User: What is the target?

Reply: It is a DUF2493 domain-containing protein, paired here with a 64-residue minibinder.

User: Here is the target sequence: MSPRVLVCGGRKFNDRKLVYAALDKLYNSNYIGRMTIIEGGALGADRLAQDWANQAHIDVDLITCEAEWEKYGDSAGYRRNKDMADLKPDICLAFKGGRGTQNMIDICRERSIKVHTINWKYR

And the starting binder: QSASNASPEAIRKLAEDLVKKLKKEGKTDEEILKEADEIFGDYGGFSDEQLELMASFIKEAFKQ

Modelled complex:
Amino acid sequence: MSPRVLVCGGRKFNDRKLVYAALDKLYNSNYIGRMTIIEGGALGADRLAQDWANQAHIDVDLITCEAEWEKYGDSAGYRRNKDMADLKPDICLAFKGGRGTQNMIDICRERSIKVHTINWKYR
Amino acid sequence: QSASNASPEAIRKLAEDLVKKLKKEGKTDEEILKEADEIFGDYGGFSDEQLELMASFIKEAFKQ
């Protein structure tokens, strides 16, 4: 099984250690096949996931779903979130974010995609 | 640079279209700036530089 992991979170989320720990845990699982990372091309959590995937010792597939601002205007971010869910991720890792992150979570839950909200407030 | 693929020209058009749309809905200048930050910041993931440019174009559009 090749797990598809959607990463979302705020554009100002900057806890690299937290993102890396969560992704390392999934990557190092013996029963998970080749991982695919799906992220939205934004700064913050998306960029940290992209950075993680591009490390020399990490061998995963990376799918970046960028918003099409010229095509969809002010709804491009929402459309991008729906397009990410259309890729049928097996799991959504949600880091702290705002309304756009909550929208991604809501879409995932509506489509029965498992959502892990990573507990960062514990520290 | 920005992680978003929006060019400055695209940002100007987005700003102008948003102001036109929200003024027709009766929104105040302050409300329009706040909604722009949510749409392009929270949803869109624009960089701080792109959001500053967006706000500048929105403010220009208020004067027209």

What does the site look like?

Reply: The target offers an aromatic side chain at W69, acids at E70 and D74, arginines at R11, R80 and R99, and small glycines such as G77 and G100. The binder meets them with three helices and its loops. Every structure and binding outcome here is a computational estimate, and none has been measured.

User: Binder loop residue G45 only grazes target A42. With G45M, is the binder predicted to hold on more firmly?

Reply: No, less firmly. The variant has no reliable modelled placement, so I can only infer that a long, nonpolar side chain suits this spot poorly. The starting design remains the current lead.

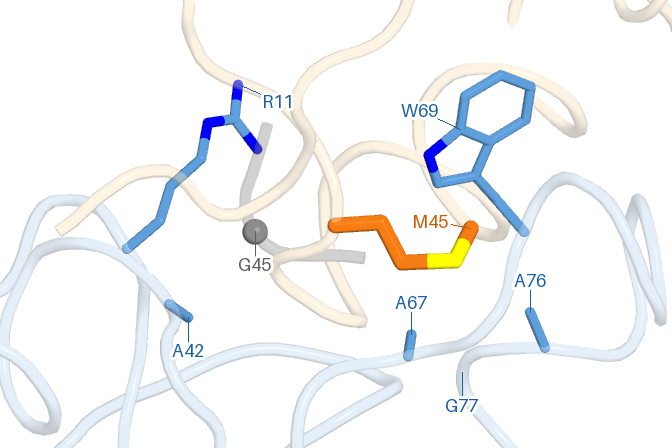
G45M is shown near target R11, A42 and W69, with the old side chain gray, the new one orange and target residues blue. In every panel, a dashed line is a polar contact in that particular model; the description keeps to bonds found in a majority of the models.

User: Binder E38 in helix 2 forms a salt bridge with target R99. Binder loop residue Y43 rests against target G77, Y78, G100 and N103, with a backbone hydrogen bond to R80. Is a variant with E38D and Y43E modelled as tighter or looser?

Reply: Looser, in the prediction, so neither edit stays. Its contacts are uncertain. Losing the ring that lies against the target's glycines may hurt, but so may shortening the acid at 38.

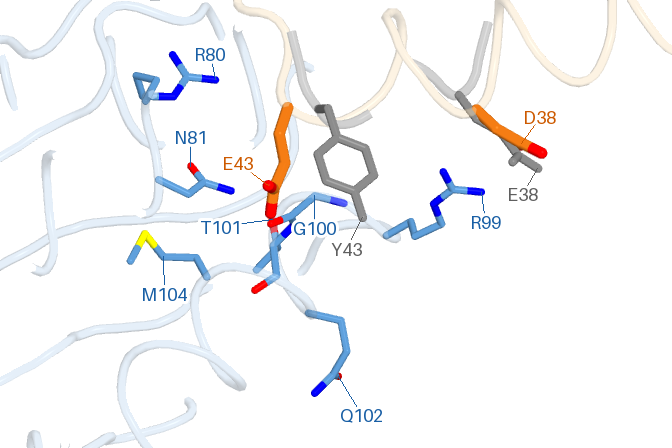
Y43E and E38D are laid onto the earlier pose near target R80, R99 and G100.

User: Binder D42, ending helix 2, brushes target G98, R99 and G100. Does D42L leave predicted binding better or worse?

Reply: Far worse, and it is dropped. No dependable complex emerges. Leucine may fit badly against this stretch of backbone, to which its side chain can offer no hydrogen bond.

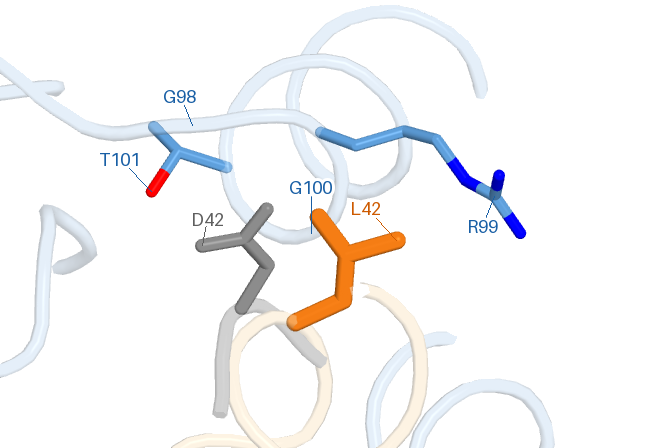
D42L is laid onto the earlier pose beside target G98, R99 and G100.

User: Back at binder G45, with its faint touch on target A42, what would you expect from G45D?

Reply: Expect stronger binding, probably. D45 forms a salt bridge with target R80, and both packs against and hydrogen-bonds to W69. Backbone hydrogen bonds also appear from binder D42 to target G100 and binder G44 to target L43. A short acid seems to satisfy polar partners that methionine cannot, perhaps settling the whole loop. This becomes the current lead.

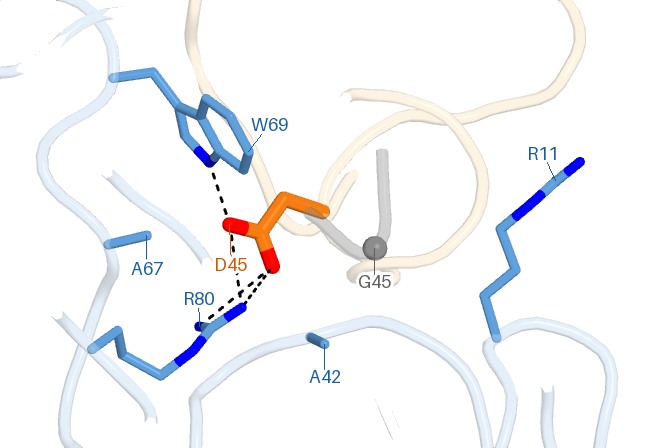
G45D is shown with target A42, W69 and R80.

User: Binder S4, in the opening loop, has no lasting target contact. Would S4E give a firmer predicted hold?

Reply: No, the computed hold is less firm, so S4 stays. E4 gains a salt bridge with target R47, while binder A3 loses its packing against target L43. The new charge pair apparently does not repay the edit's costs.

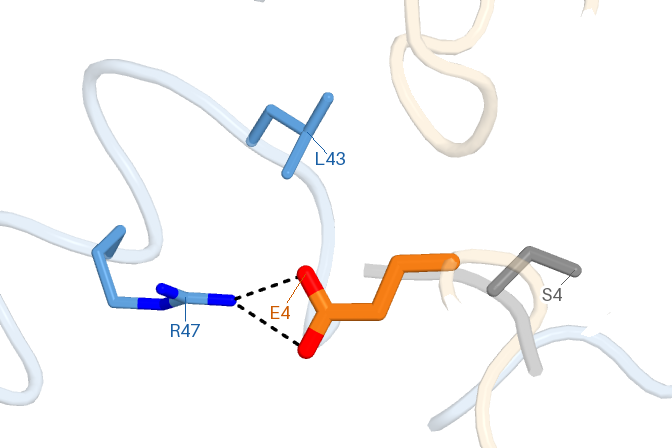
S4E is shown with target L43 and R47.

User: Binder D45 engages target W69 and R80, and binder D48 in helix 3 pairs with target R11 and K12. Is a variant with D45L and D48K predicted to be tighter or looser than the current lead?

Reply: Much looser, as modelled, and both edits are discarded. The binder cannot be placed with confidence. Removing acids that face positive residues is the likely cause, with lysine perhaps adding repulsion, though the two effects cannot be separated.

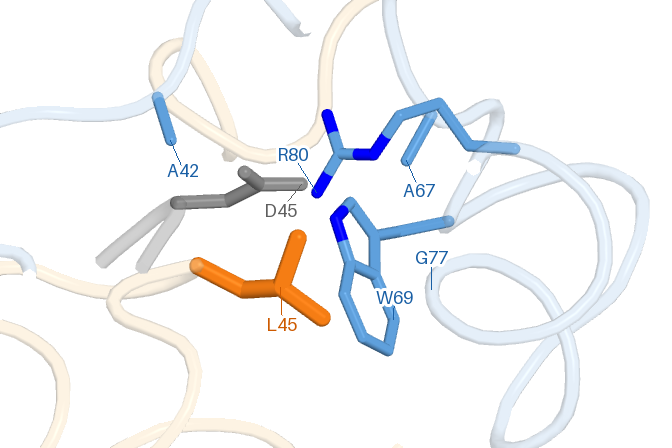
D45L is laid onto the earlier pose near target W69, G77 and R80.

User: Binder F40 in helix 2 lies against target W69 and D74. Tell me whether F40D makes computed binding better or worse.

Reply: Far worse, so F40 is kept. The variant's geometry is unresolved, but the edit plausibly strips aromatic packing from W69 and puts a negative charge beside D74.

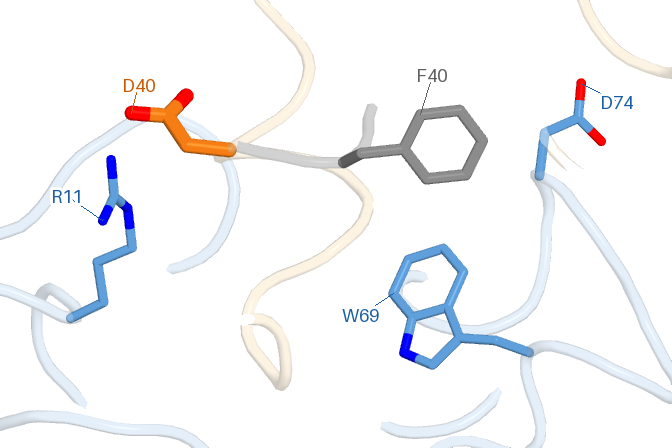
F40D is laid onto the earlier pose with target R11, W69 and D74.

User: Binder E38 packs and pairs with target R99, and binder loop residue G44 shares a backbone hydrogen bond with target L43. What should I expect from E38Y with G44S?

Reply: Expect much weaker binding, likely, and neither edit carries forward. There is no trustworthy pose to inspect. Tyrosine gives up the charge pair, and serine may resist a turn that glycine allows; either could be responsible.

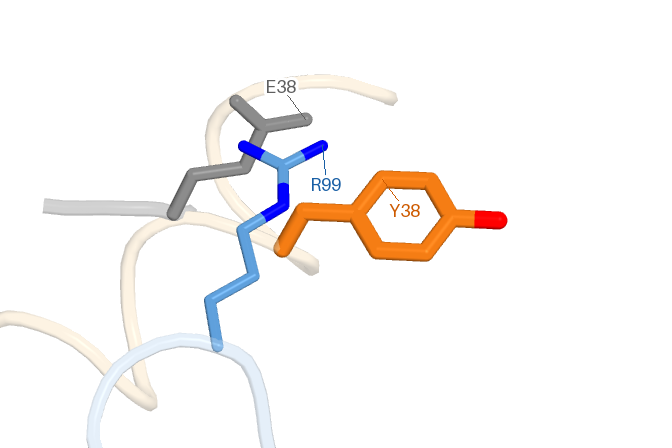
E38Y is shown beside target R99.

User: Binder A6, in the opening loop, just reaches target E70. Would A6L hold the target more firmly in the model?

Reply: Yes, a firmer hold is predicted. L6 packs against E70, and binder S2 gains a backbone hydrogen bond to target E66, although binder A3 leaves target L43. Leucine's extra reach probably lets it cover the carbon stretch of the glutamate. This variant is now the current lead.

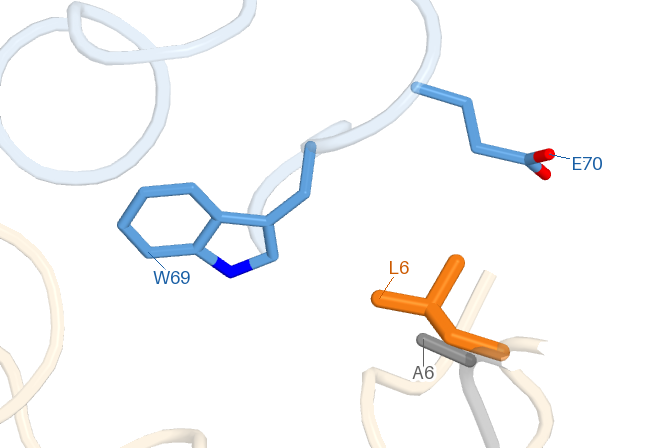
A6L is shown with target W69 and E70.

User: Binder S4 still lacks a steady partner. On this new background, is S4E modelled as tighter or looser?

Reply: Looser again by prediction, and it is left out. The salt bridge with target R47 returns, this time with no contact lost elsewhere. The contacts do not explain the result.

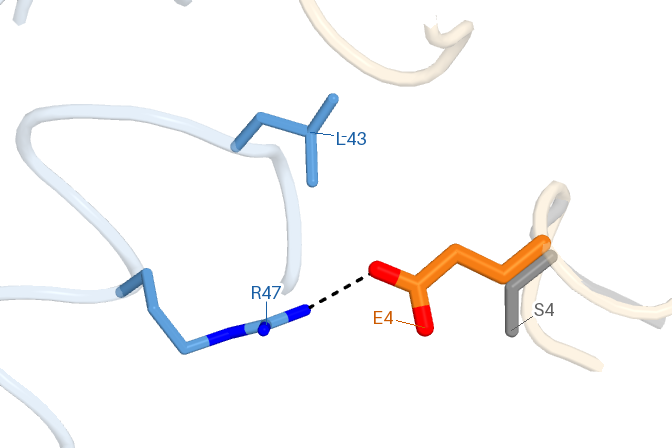
S4E is shown on the L6-containing binder, near target L43 and R47.

User: Binder L18 in helix 1 leans on target D74, while binder loop residue S47 skims target R11 and L43. Do L18H and S47D leave predicted binding better or worse?

Reply: Better, and both join the current lead. H18 keeps the packing against D74 and adds a hydrogen bond, while D47 still only skims the same neighbours. Binder L14 loses contact with target G73, and binder F40 with D74. Histidine plausibly suits an acid better than leucine does, but D47 may also benefit from the nearby positive charge, so neither earns sole credit.

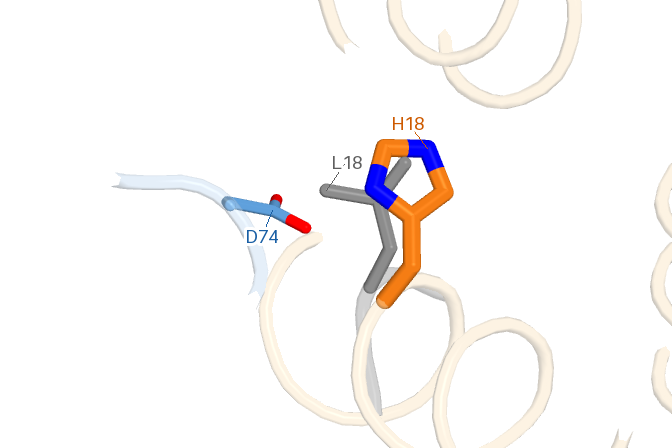
L18H is shown beside target D74.

User: Binder E38 still pairs with target R99, and binder loop residue F46 sits against target W69. What would you expect from E38K with F46M?

Reply: Expect far weaker binding, so both are set aside. The model settles on no convincing arrangement. Lysine could repel R99, and methionine may replace the ring at W69 poorly.

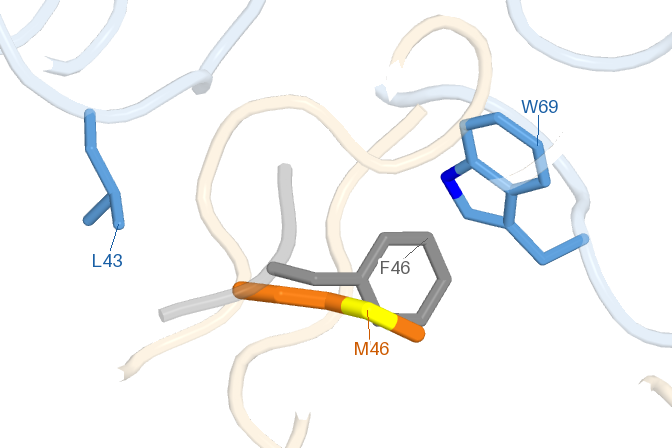
F46M is laid onto the earlier pose near target L43 and W69.

User: Binder G41 in helix 2 makes a backbone hydrogen bond to target R11, and binder D48 forms salt bridges with target R11 and K12. Would G41Y with D48S give a firmer modelled grip?

Reply: No, the predicted grip is far less firm, and the current lead stands. Y41 retains the backbone bond, but S48 hardly reaches R11, and binder D42 loses its backbone bond with target G100. The missing salt bridges are a likely cause, though tyrosine's bulk may also shift the helix end.

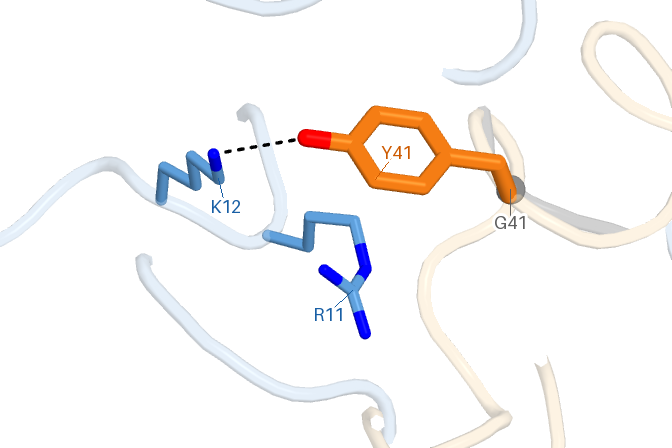
G41Y is shown with target R11 and K12.

User: Binder L14 in helix 1 packs against target W69, and binder L51 in helix 3 lightly touches target R11. Is the variant with L14F and L51F computed to be tighter or looser?

Reply: Much looser in the prediction, so both leucines stay. With no credible pose, crowding by one or both larger rings is only a guess.

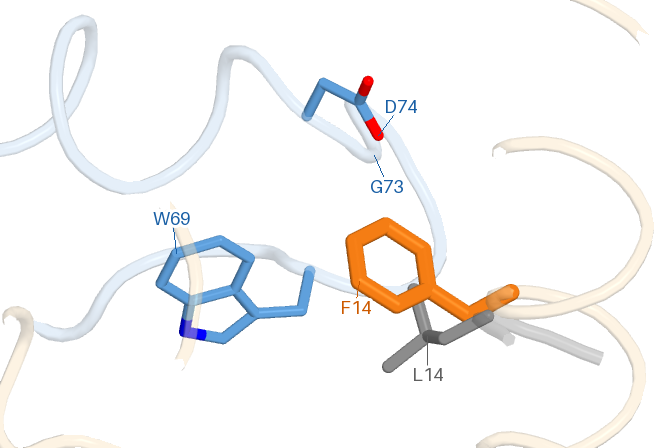
L14F is shown with target W69, G73 and D74.

User: Binder D42 now packs against target G98 and R99 and shares a backbone hydrogen bond with G100. Binder A55 in helix 3 has no stable contact. Is predicted binding better or worse with D42T and A55R?

Reply: Better, and both enter the current lead. T42 keeps that packing and hydrogen-bonds to the backbone of G100, while R55 finds no steady partner. Binder A3 gains packing against target A42 and L43, and binder L14 regains target G73, but binder E38 loses its salt bridge with R99. A small polar residue may suit position 42, consistent with leucine's poor showing, although a contribution from R55 cannot be excluded.

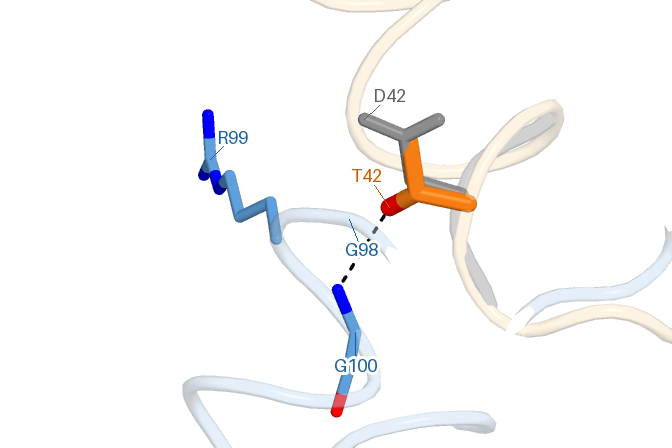
D42T is shown with target G98, R99 and G100.

User: Binder S2, in the opening loop, grazes target L43 and R47, and binder F46 rests on target W69. What do you expect from S2A with F46H?

Reply: Expect weaker binding, likely, so neither is retained. H46 still packs against W69, A2 just brushes target G41, and binder A3 loses target A42. The more polar ring may be a poorer partner for tryptophan, or the opening loop may sit less well.

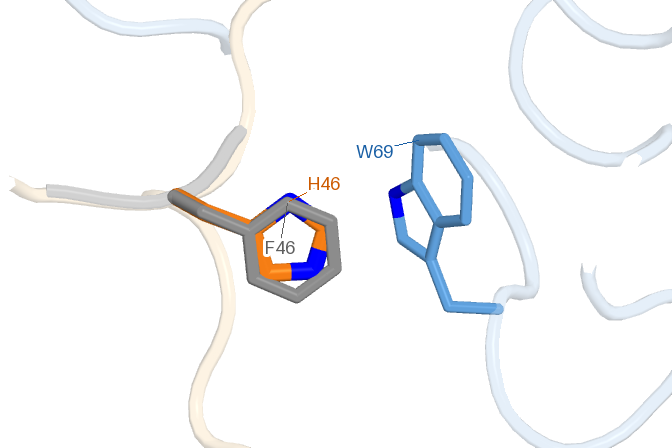
F46H is shown beside target W69.

User: Binder K21 in helix 1 now has only glancing contact with target D74, as binder L51 does with target R11. Would K21F with L51P hold on more firmly in the prediction?

Reply: No, it is predicted to hold far less firmly, and both edits are dropped. Its placement is uncertain. Proline may disrupt helix 3, and phenylalanine removes a positive charge near D74, but neither effect is isolated.

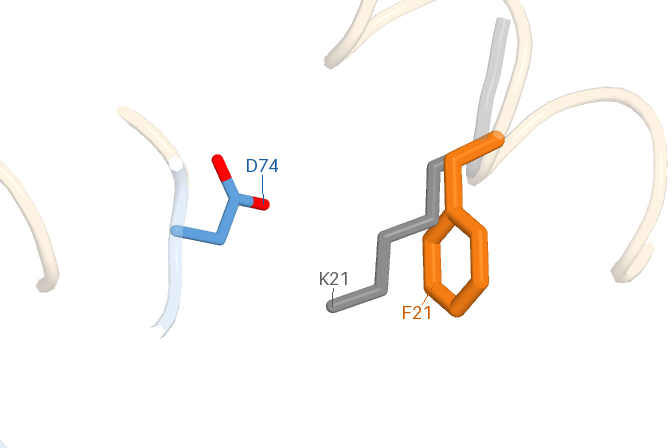
K21F is laid onto the earlier pose beside target D74.

User: Which design comes out best overall?

Reply: The one carrying A6L, L18H, D42T, G45D, S47D and A55R. It is predicted to bind far better than the start, with a confidently modelled interface.

Its sequence is: QSASNLSPEAIRKLAEDHVKKLKKEGKTDEEILKEADEIFGTYGDFDDEQLELMRSFIKEAFKQ

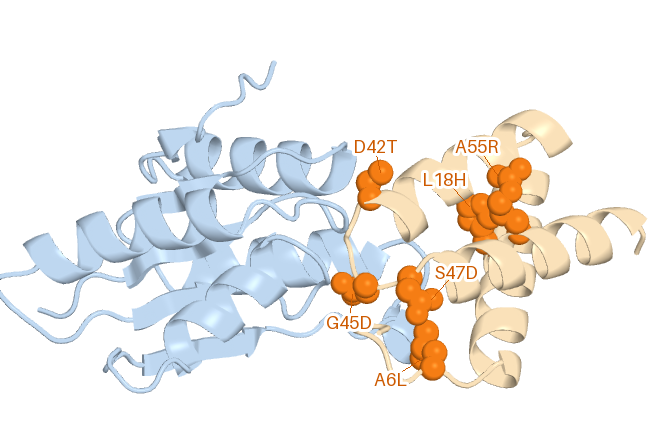
The whole final complex is shown with the target pale blue, the binder pale orange and side chains that differ from the start as orange spheres.

User: What does this target want from a binder?

Reply: The predictions favor nonpolar packing around target W69, supplied by binder L14, I39, F40, Y43 and F46, with Y43 also lying against target G77 and G100. They favor aspartate at binder 45, facing target W69 and R80, and leucine at binder 6, against target E70. Single edits support F40, D45 and L6.

Less directly, paired edits favor an acid at binder 48 near target R11, a hydrogen-bonding residue at binder 18 for target D74, and a small polar residue at binder 42 beside target G100. Binder G41 and G44 contribute backbone hydrogen bonds, while binder E35 forms a salt bridge with target R99 and binder E38 packs against it.

The predictions discourage larger nonpolar residues at binder 42 or 45, replacing the interface aromatics, positive charges facing the target's arginines, and probably proline in helix 3. They also disfavor glutamate at binder 4, where an added salt bridge comes with weaker computed binding.